Tuning a nanobody against a bacterial NIPSNAP domain-containing protein

The starting design was this nanobody: QVQLVESGGGSAQPGGSLRLSCAVSGSRGGIAFIGWFRQAPGKQRELVARISILSGAPNYADSVKGRFTISRDNGWNTVYLQSNSLKPEDSAVYYCNVIKSGGLPMFGDQYWGQGTQVTVSS

Its target was a bacterial NIPSNAP domain-containing protein: MKAKVVEKVKFAPGKWKEAGALMKNFMEMAQKQGFPPVKIYGFISGGDVVQTLNFVTDWDSLGNMETVMDKMFSDPRMLEMMEKWSNVVESHEVSILKELSPEELGM

Numbering is sequential along each chain, not by an antibody scheme. All structures were computed rather than measured, and each effect reported here reflects how a prediction rated the interface.

The binder's CDR3 laid L104, P105, M106 and F107 against a largely hydrophobic target surface that included F26, F35, F55, F73 and W85. Binder F33 in CDR1, with R50, S52, L54 and S55 in CDR2, met the helical stretch carrying target L62, E66 and D70. Each variant was built on and compared with the template, meaning the best design so far.

1. F33->L with G108->A ranked worse than the starting template. Binder F33 had rested against target M69, D70 and F73, while G108 only grazed target M82. Leucine may have covered that patch less well, but the variant's pose was too uncertain to tell.

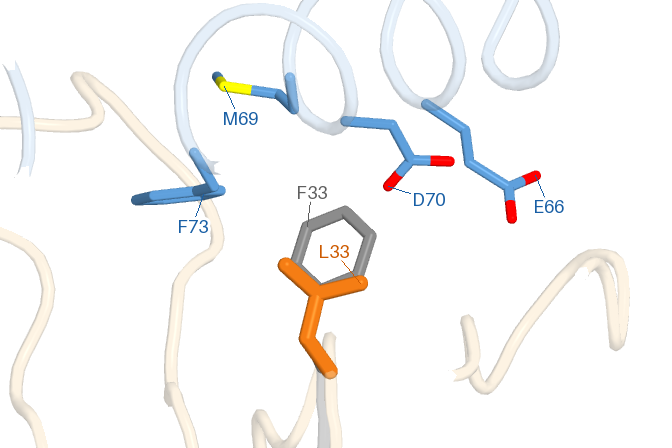
F33->L near target E66, M69, D70 and F73, with the old side chain gray, the new one orange and target residues blue. Dashes in these pictures mark polar contacts in a single prediction; a bond that most other predictions lack is treated as absent in the text.

2. S52->F with M106->K came out far behind. Binder S52 had hydrogen-bonded to target E66, and M106 had nestled among target M23, F26 and W85. No reliable pose emerged, though placing a charge among those nonpolar residues was a plausible cost.

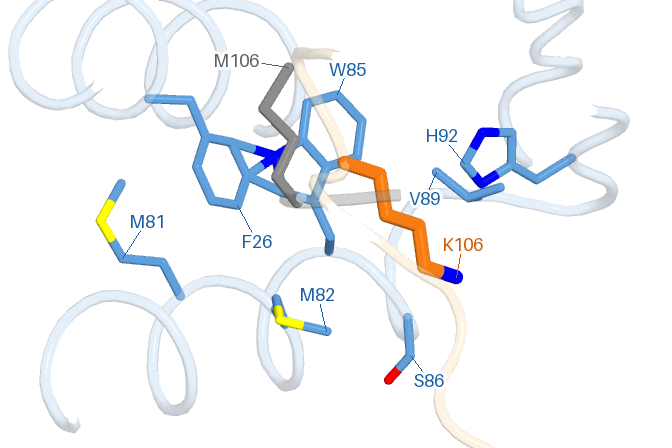
M106->K with target F26, M81, M82 and W85.

3. F33->H with F107->Y was computed to be strongly unfavorable. Binder F107 had contacted target V9, F55 and W85, among others. Both substitutions made a packed ring more polar, which may have suited these sites poorly, but the new contacts could not be established.

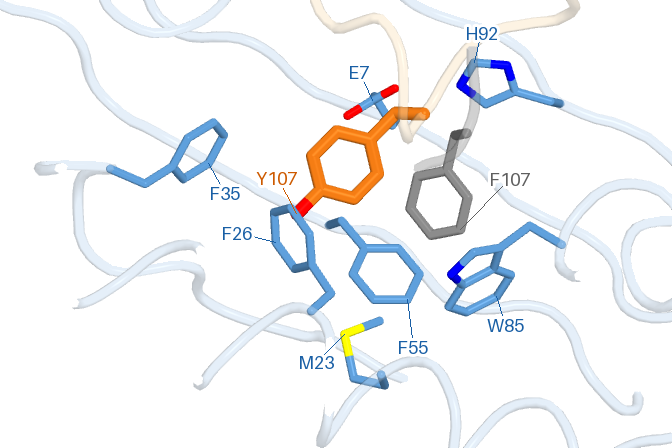
F107->Y overlaid on the template's pose, near target E7, F55, W85 and H92.

4. L54->K with L104->K ranked worse. Binder L54 had leaned on target L62 and E66, and L104 on a patch including target E7, F26 and F55. The nearby glutamates apparently did not compensate for charging two hydrophobic positions, although no dependable pose confirmed this.

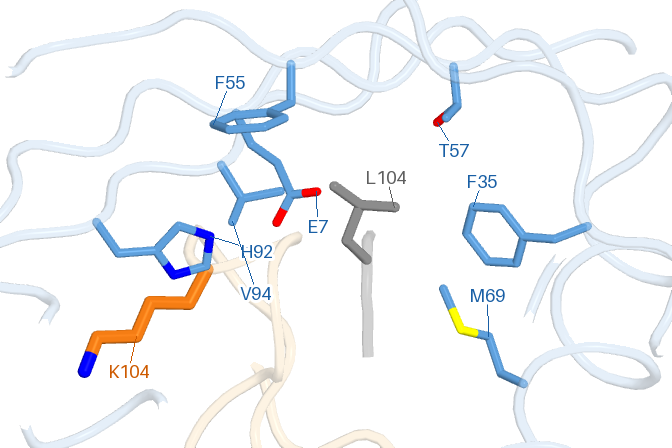
L104->K overlaid on the template's pose, near target E7, F35 and F55.

5. P105->I with Q110->V came out behind. Binder P105 had been surrounded by target F26, F35, M69, M72, F73 and M78, while Q110 hydrogen-bonded to the backbone of target L79. Isoleucine lacks proline's ring and valine's side chain cannot make that bond, so either could have mattered. The new arrangement was uncertain.

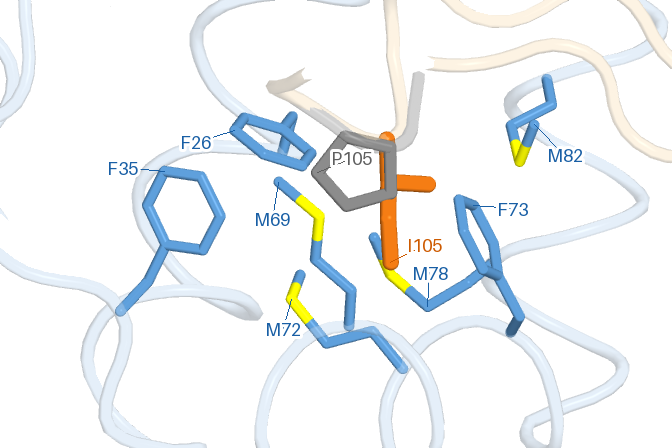
P105->I among target F26, F35, M69, M72 and F73.

6. R50->W with F107->W ranked far worse. Binder R50 had formed a salt bridge with target D70, which tryptophan cannot replace, and the larger ring at binder 107 may have crowded target F55 and W85. Without a trustworthy pose, both explanations remained tentative.

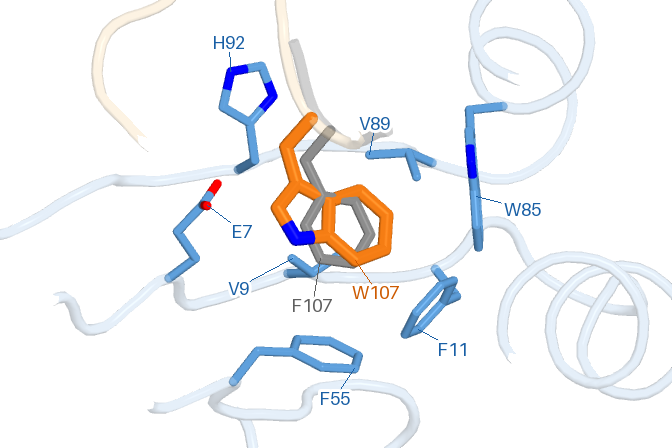
F107->W with target V9, F55, W85 and H92.

7. F33->W with P105->E was computed to be strongly unfavorable. The binder could not be placed reliably. A carboxylate among the target's phenylalanines and methionines would be costly to strip of water, and the extra bulk at binder 33 may have contributed.

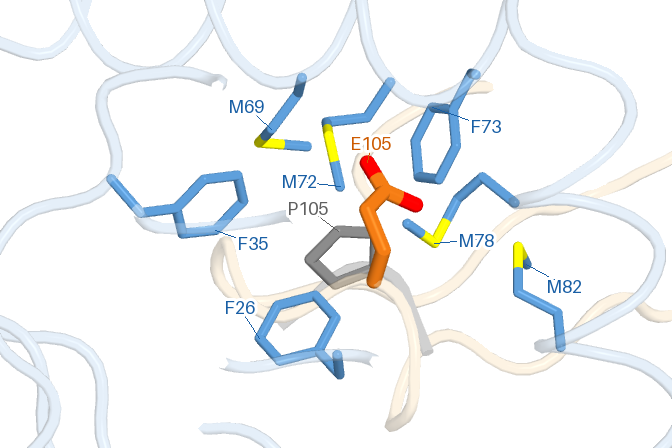
P105->E among target F26, F35, M72, F73 and M78.

8. G103->Y with P105->G came out behind. Binder G103 had lightly brushed target V5, E7, M69 and V94. Tyrosine there may have needed too much room, while glycine at 105 removed proline's packing surface and rigidity. Where the altered loop sat was unclear.

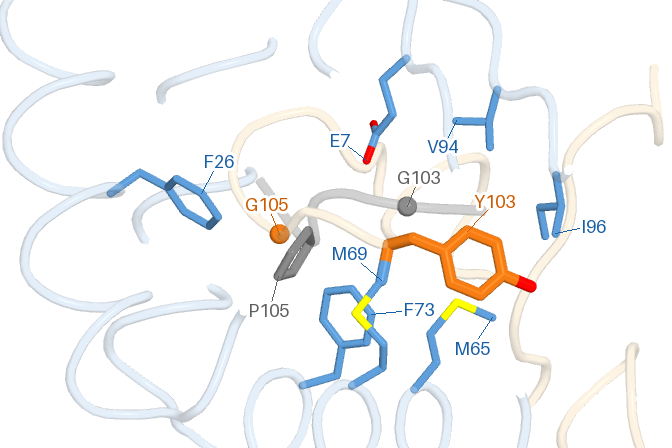
P105->G and G103->Y with target E7, F26, M69, F73 and V94.

9. S52->I with G108->D ranked far worse. The pair removed the binder hydroxyl that bonded to target E66 and put a charge where glycine had skimmed target M82. Aspartate might also have strained CDR3, but there were no reliable new contacts to explain the drop.

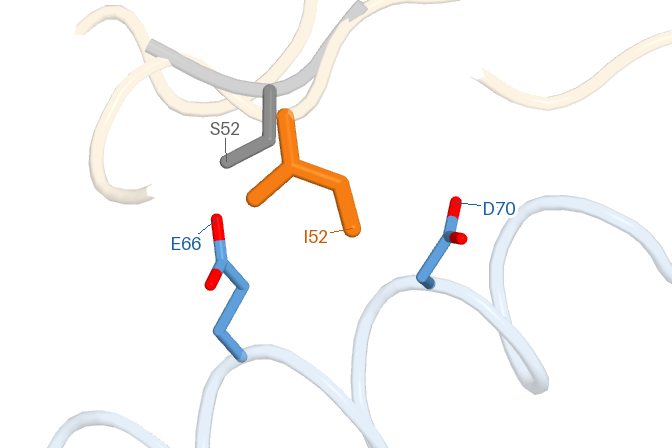
S52->I overlaid on the template's pose, beside target E66 and D70.

10. P105->T with M106->H was computed to be unfavorable. Both original binder residues had pressed against target F26 and its nonpolar neighbors. More polar replacements probably matched that surface less well, though their placement was doubtful.

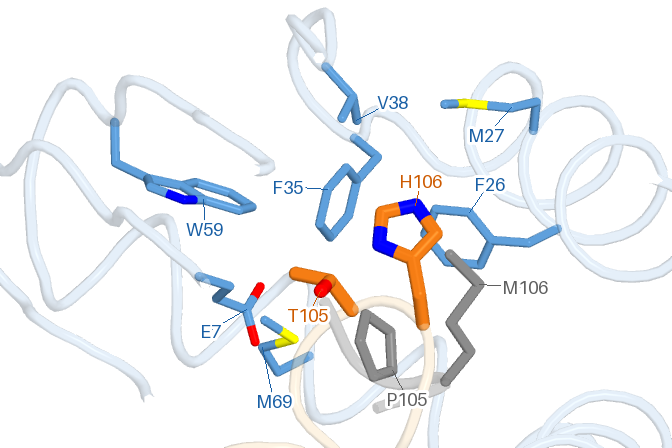
P105->T and M106->H overlaid on the template's pose, near target F26, F35 and M69.

11. S55->P with P105->Y came out far behind. Binder S55 had hydrogen-bonded to target E66 through both backbone and side chain. Proline can donate neither bond and may have distorted CDR2, while tyrosine may have overfilled the site around binder 105. The prediction settled on no clear pose.

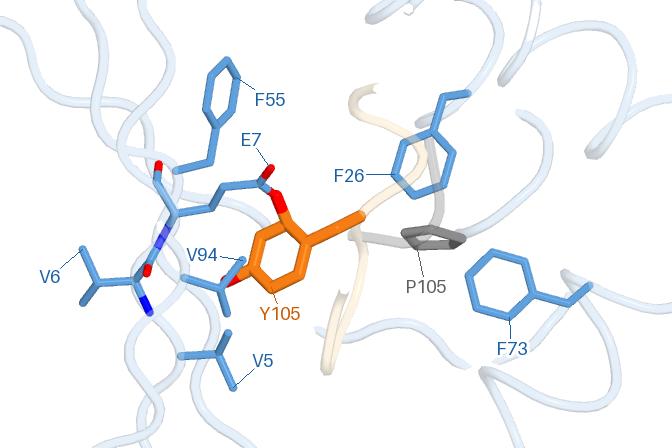
P105->Y with target E7, F26, F55 and F73.

12. G30->N with L104->I ranked far better, and both were carried into a new template. Binder G30 had made no steady contact, whereas N30 reached target V94. Binder I104 kept leucine's backbone hydrogen bond to target E7 and lay against target F26, F55 and T57. Binder M106 picked up target L22 and M81, and F107 exchanged target V89 for M23, although binder F37 lost target L79. Isoleucine, still hydrophobic but branched closer to the backbone, may have seated CDR3 more snugly, but neither substitution was tested alone.

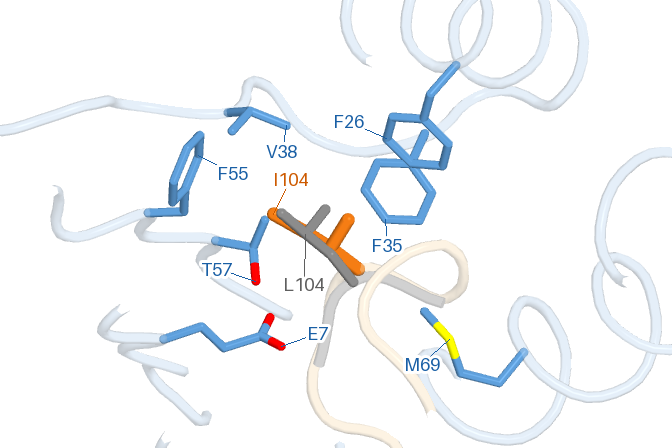
L104->I with target E7, F26, F55 and T57.

13. S52->F with I53->S came out far ahead and became the template. Binder F52 traded serine's hydrogen bond to target E66 for packing against target L62, M65 and E66. Binder I53 had only grazed target E66, and S53 made no steady contact. Binder L54 gained target M65 and I96, while binder S55 and R50 lost hydrogen bonds to target E66 and S74, respectively. Covering the helix's nonpolar side chains seemed to outweigh those bonds, though S53 may have helped too. Since S52->F had also appeared in variant 2, M106->K became the likelier cause of that loss.

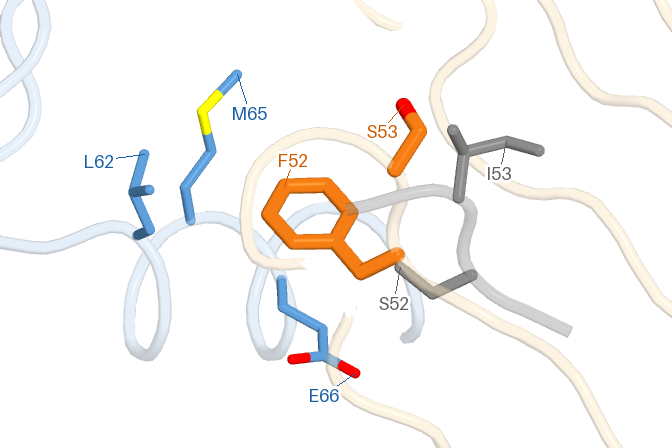
S52->F and I53->S beside target L62, M65 and E66.

14. P105->F with G108->P ranked far worse than this template. The pose shifted: binder F105 kept target F26 and F35 but left M69, M72, F73 and M78 for target E7, M27, F55 and H92. Binder P108 met target F73 and L79 instead of brushing M82. Binder N30 lost target V94, and L54 lost target L62 and M65, suggesting that reshaping CDR3 disturbed the other loops' fit.

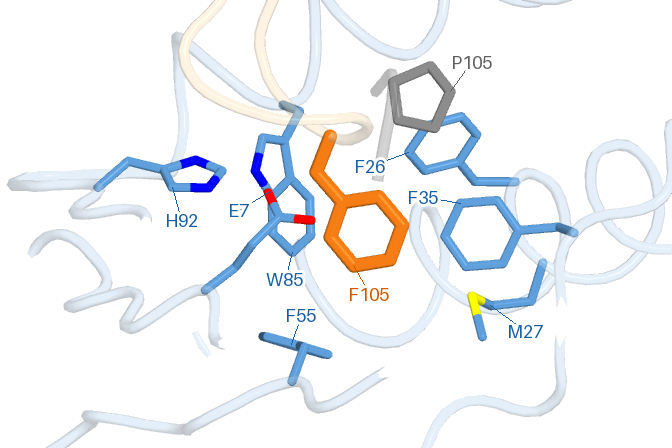
P105->F with target E7, F26, M27, F35 and F55.

15. S101->G with M106->R was computed to be strongly unfavorable. Binder S101 had touched target F73, and M106 had sat among target L22, M23, F26, M81 and W85. No dependable pose resulted, but arginine, like lysine, probably suited that greasy pocket poorly, and glycine may have loosened the loop.

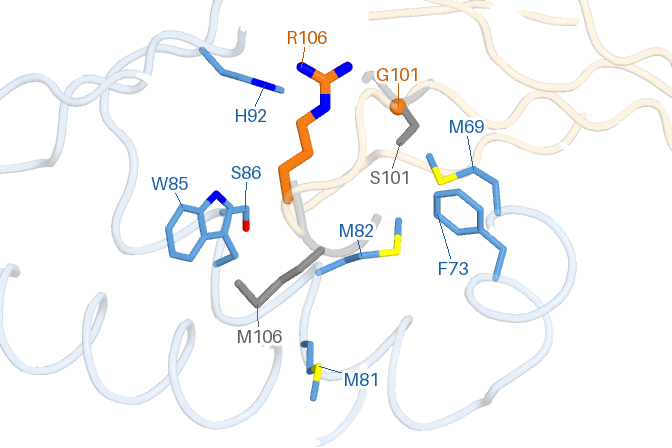
M106->R and S101->G overlaid on the template's pose, near target F73, M81 and W85.

16. G102->L with P105->F came out far behind. Binder G102 had passed close to target V5, E7, M65, M69 and V94. Enlarging both it and the closely surrounded proline may have kept CDR3 from settling, though the new contacts were uncertain.

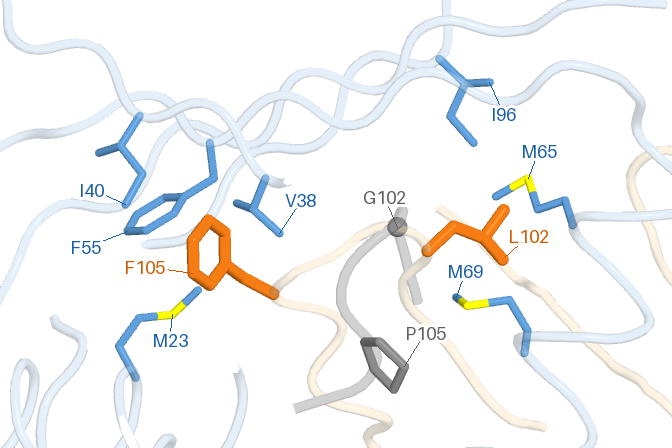
P105->F and G102->L overlaid on the template's pose, near target F55, M65, M69 and I96.

17. G102->L with M106->R ranked far worse. Again the binder had no reliable placement. Added bulk at the glycine and a charge in the methionine's hydrophobic pocket were both plausible causes, and this pairing could not separate them.

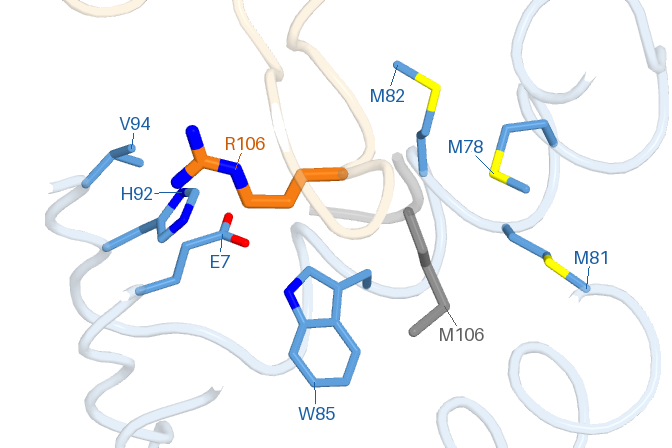
M106->R overlaid on the template's pose, near target M81, M82 and W85.

18. I99->F with G102->L was computed to be strongly unfavorable. Binder F99 kept isoleucine's contact with target F73 and added target L79 and M82, while binder L102 reached target I96. However, binder G103 lost a backbone hydrogen bond to target E7, and binder F52 and S55 lost target L62. The larger side chains may have gained their contacts by displacing more useful ones.

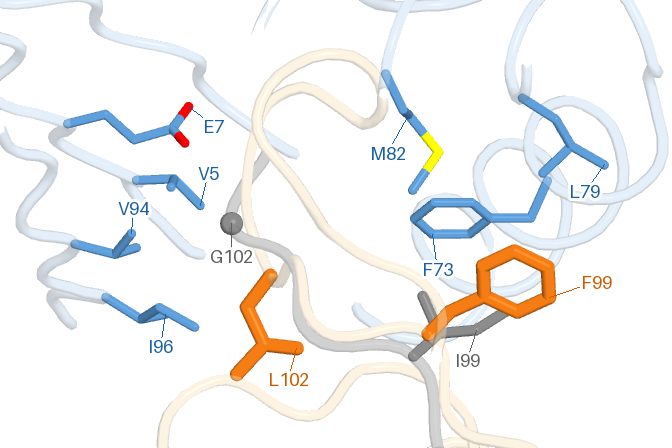
G102->L and I99->F with target E7, F73, L79, M82 and I96.

The best design overall was variant 13, which carried G30->N, S52->F, I53->S and L104->I. It ranked far better than the start and had a confidently predicted interface.

Its sequence was: QVQLVESGGGSAQPGGSLRLSCAVSGSRGNIAFIGWFRQAPGKQRELVARIFSLSGAPNYADSVKGRFTISRDNGWNTVYLQSNSLKPEDSAVYYCNVIKSGGIPMFGDQYWGQGTQVTVSS

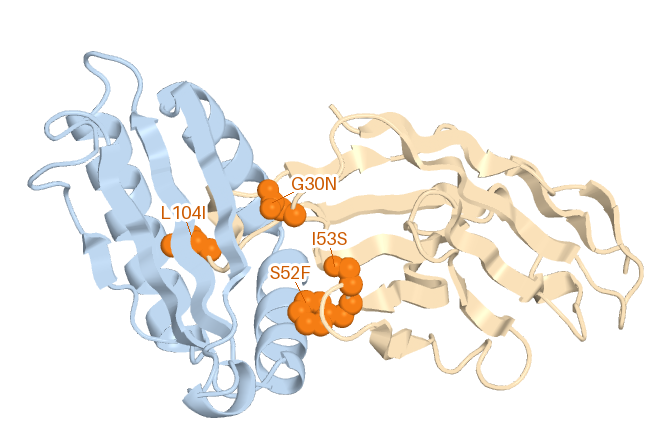
The final complex, with the target pale blue, the binder pale orange and the side chains that differ from the start as orange spheres.

For this target, the predictions favored a hydrophobic CDR3 with a particular shape: isoleucine at binder 104, compact proline at 105, methionine at 106 and phenylalanine at 107, covering the surface around target F26, F55, F73 and W85. The backbones of binder G103 and I104 bonded to target E7. Along the helix, the preferred design set binder F33 against target M69 and F73, placed binder F52 and L54 over target L62 and M65, and kept binder R50 paired with target D70. Binder N30 added a contact with target V94.

Because substitutions came in pairs, advice on single positions remains an inference. The predictions favored keeping glycine at binder 102, 103 and 108, and avoiding charged or more polar side chains at 104 through 107, larger rings at 33 and 107, and replacement of P105.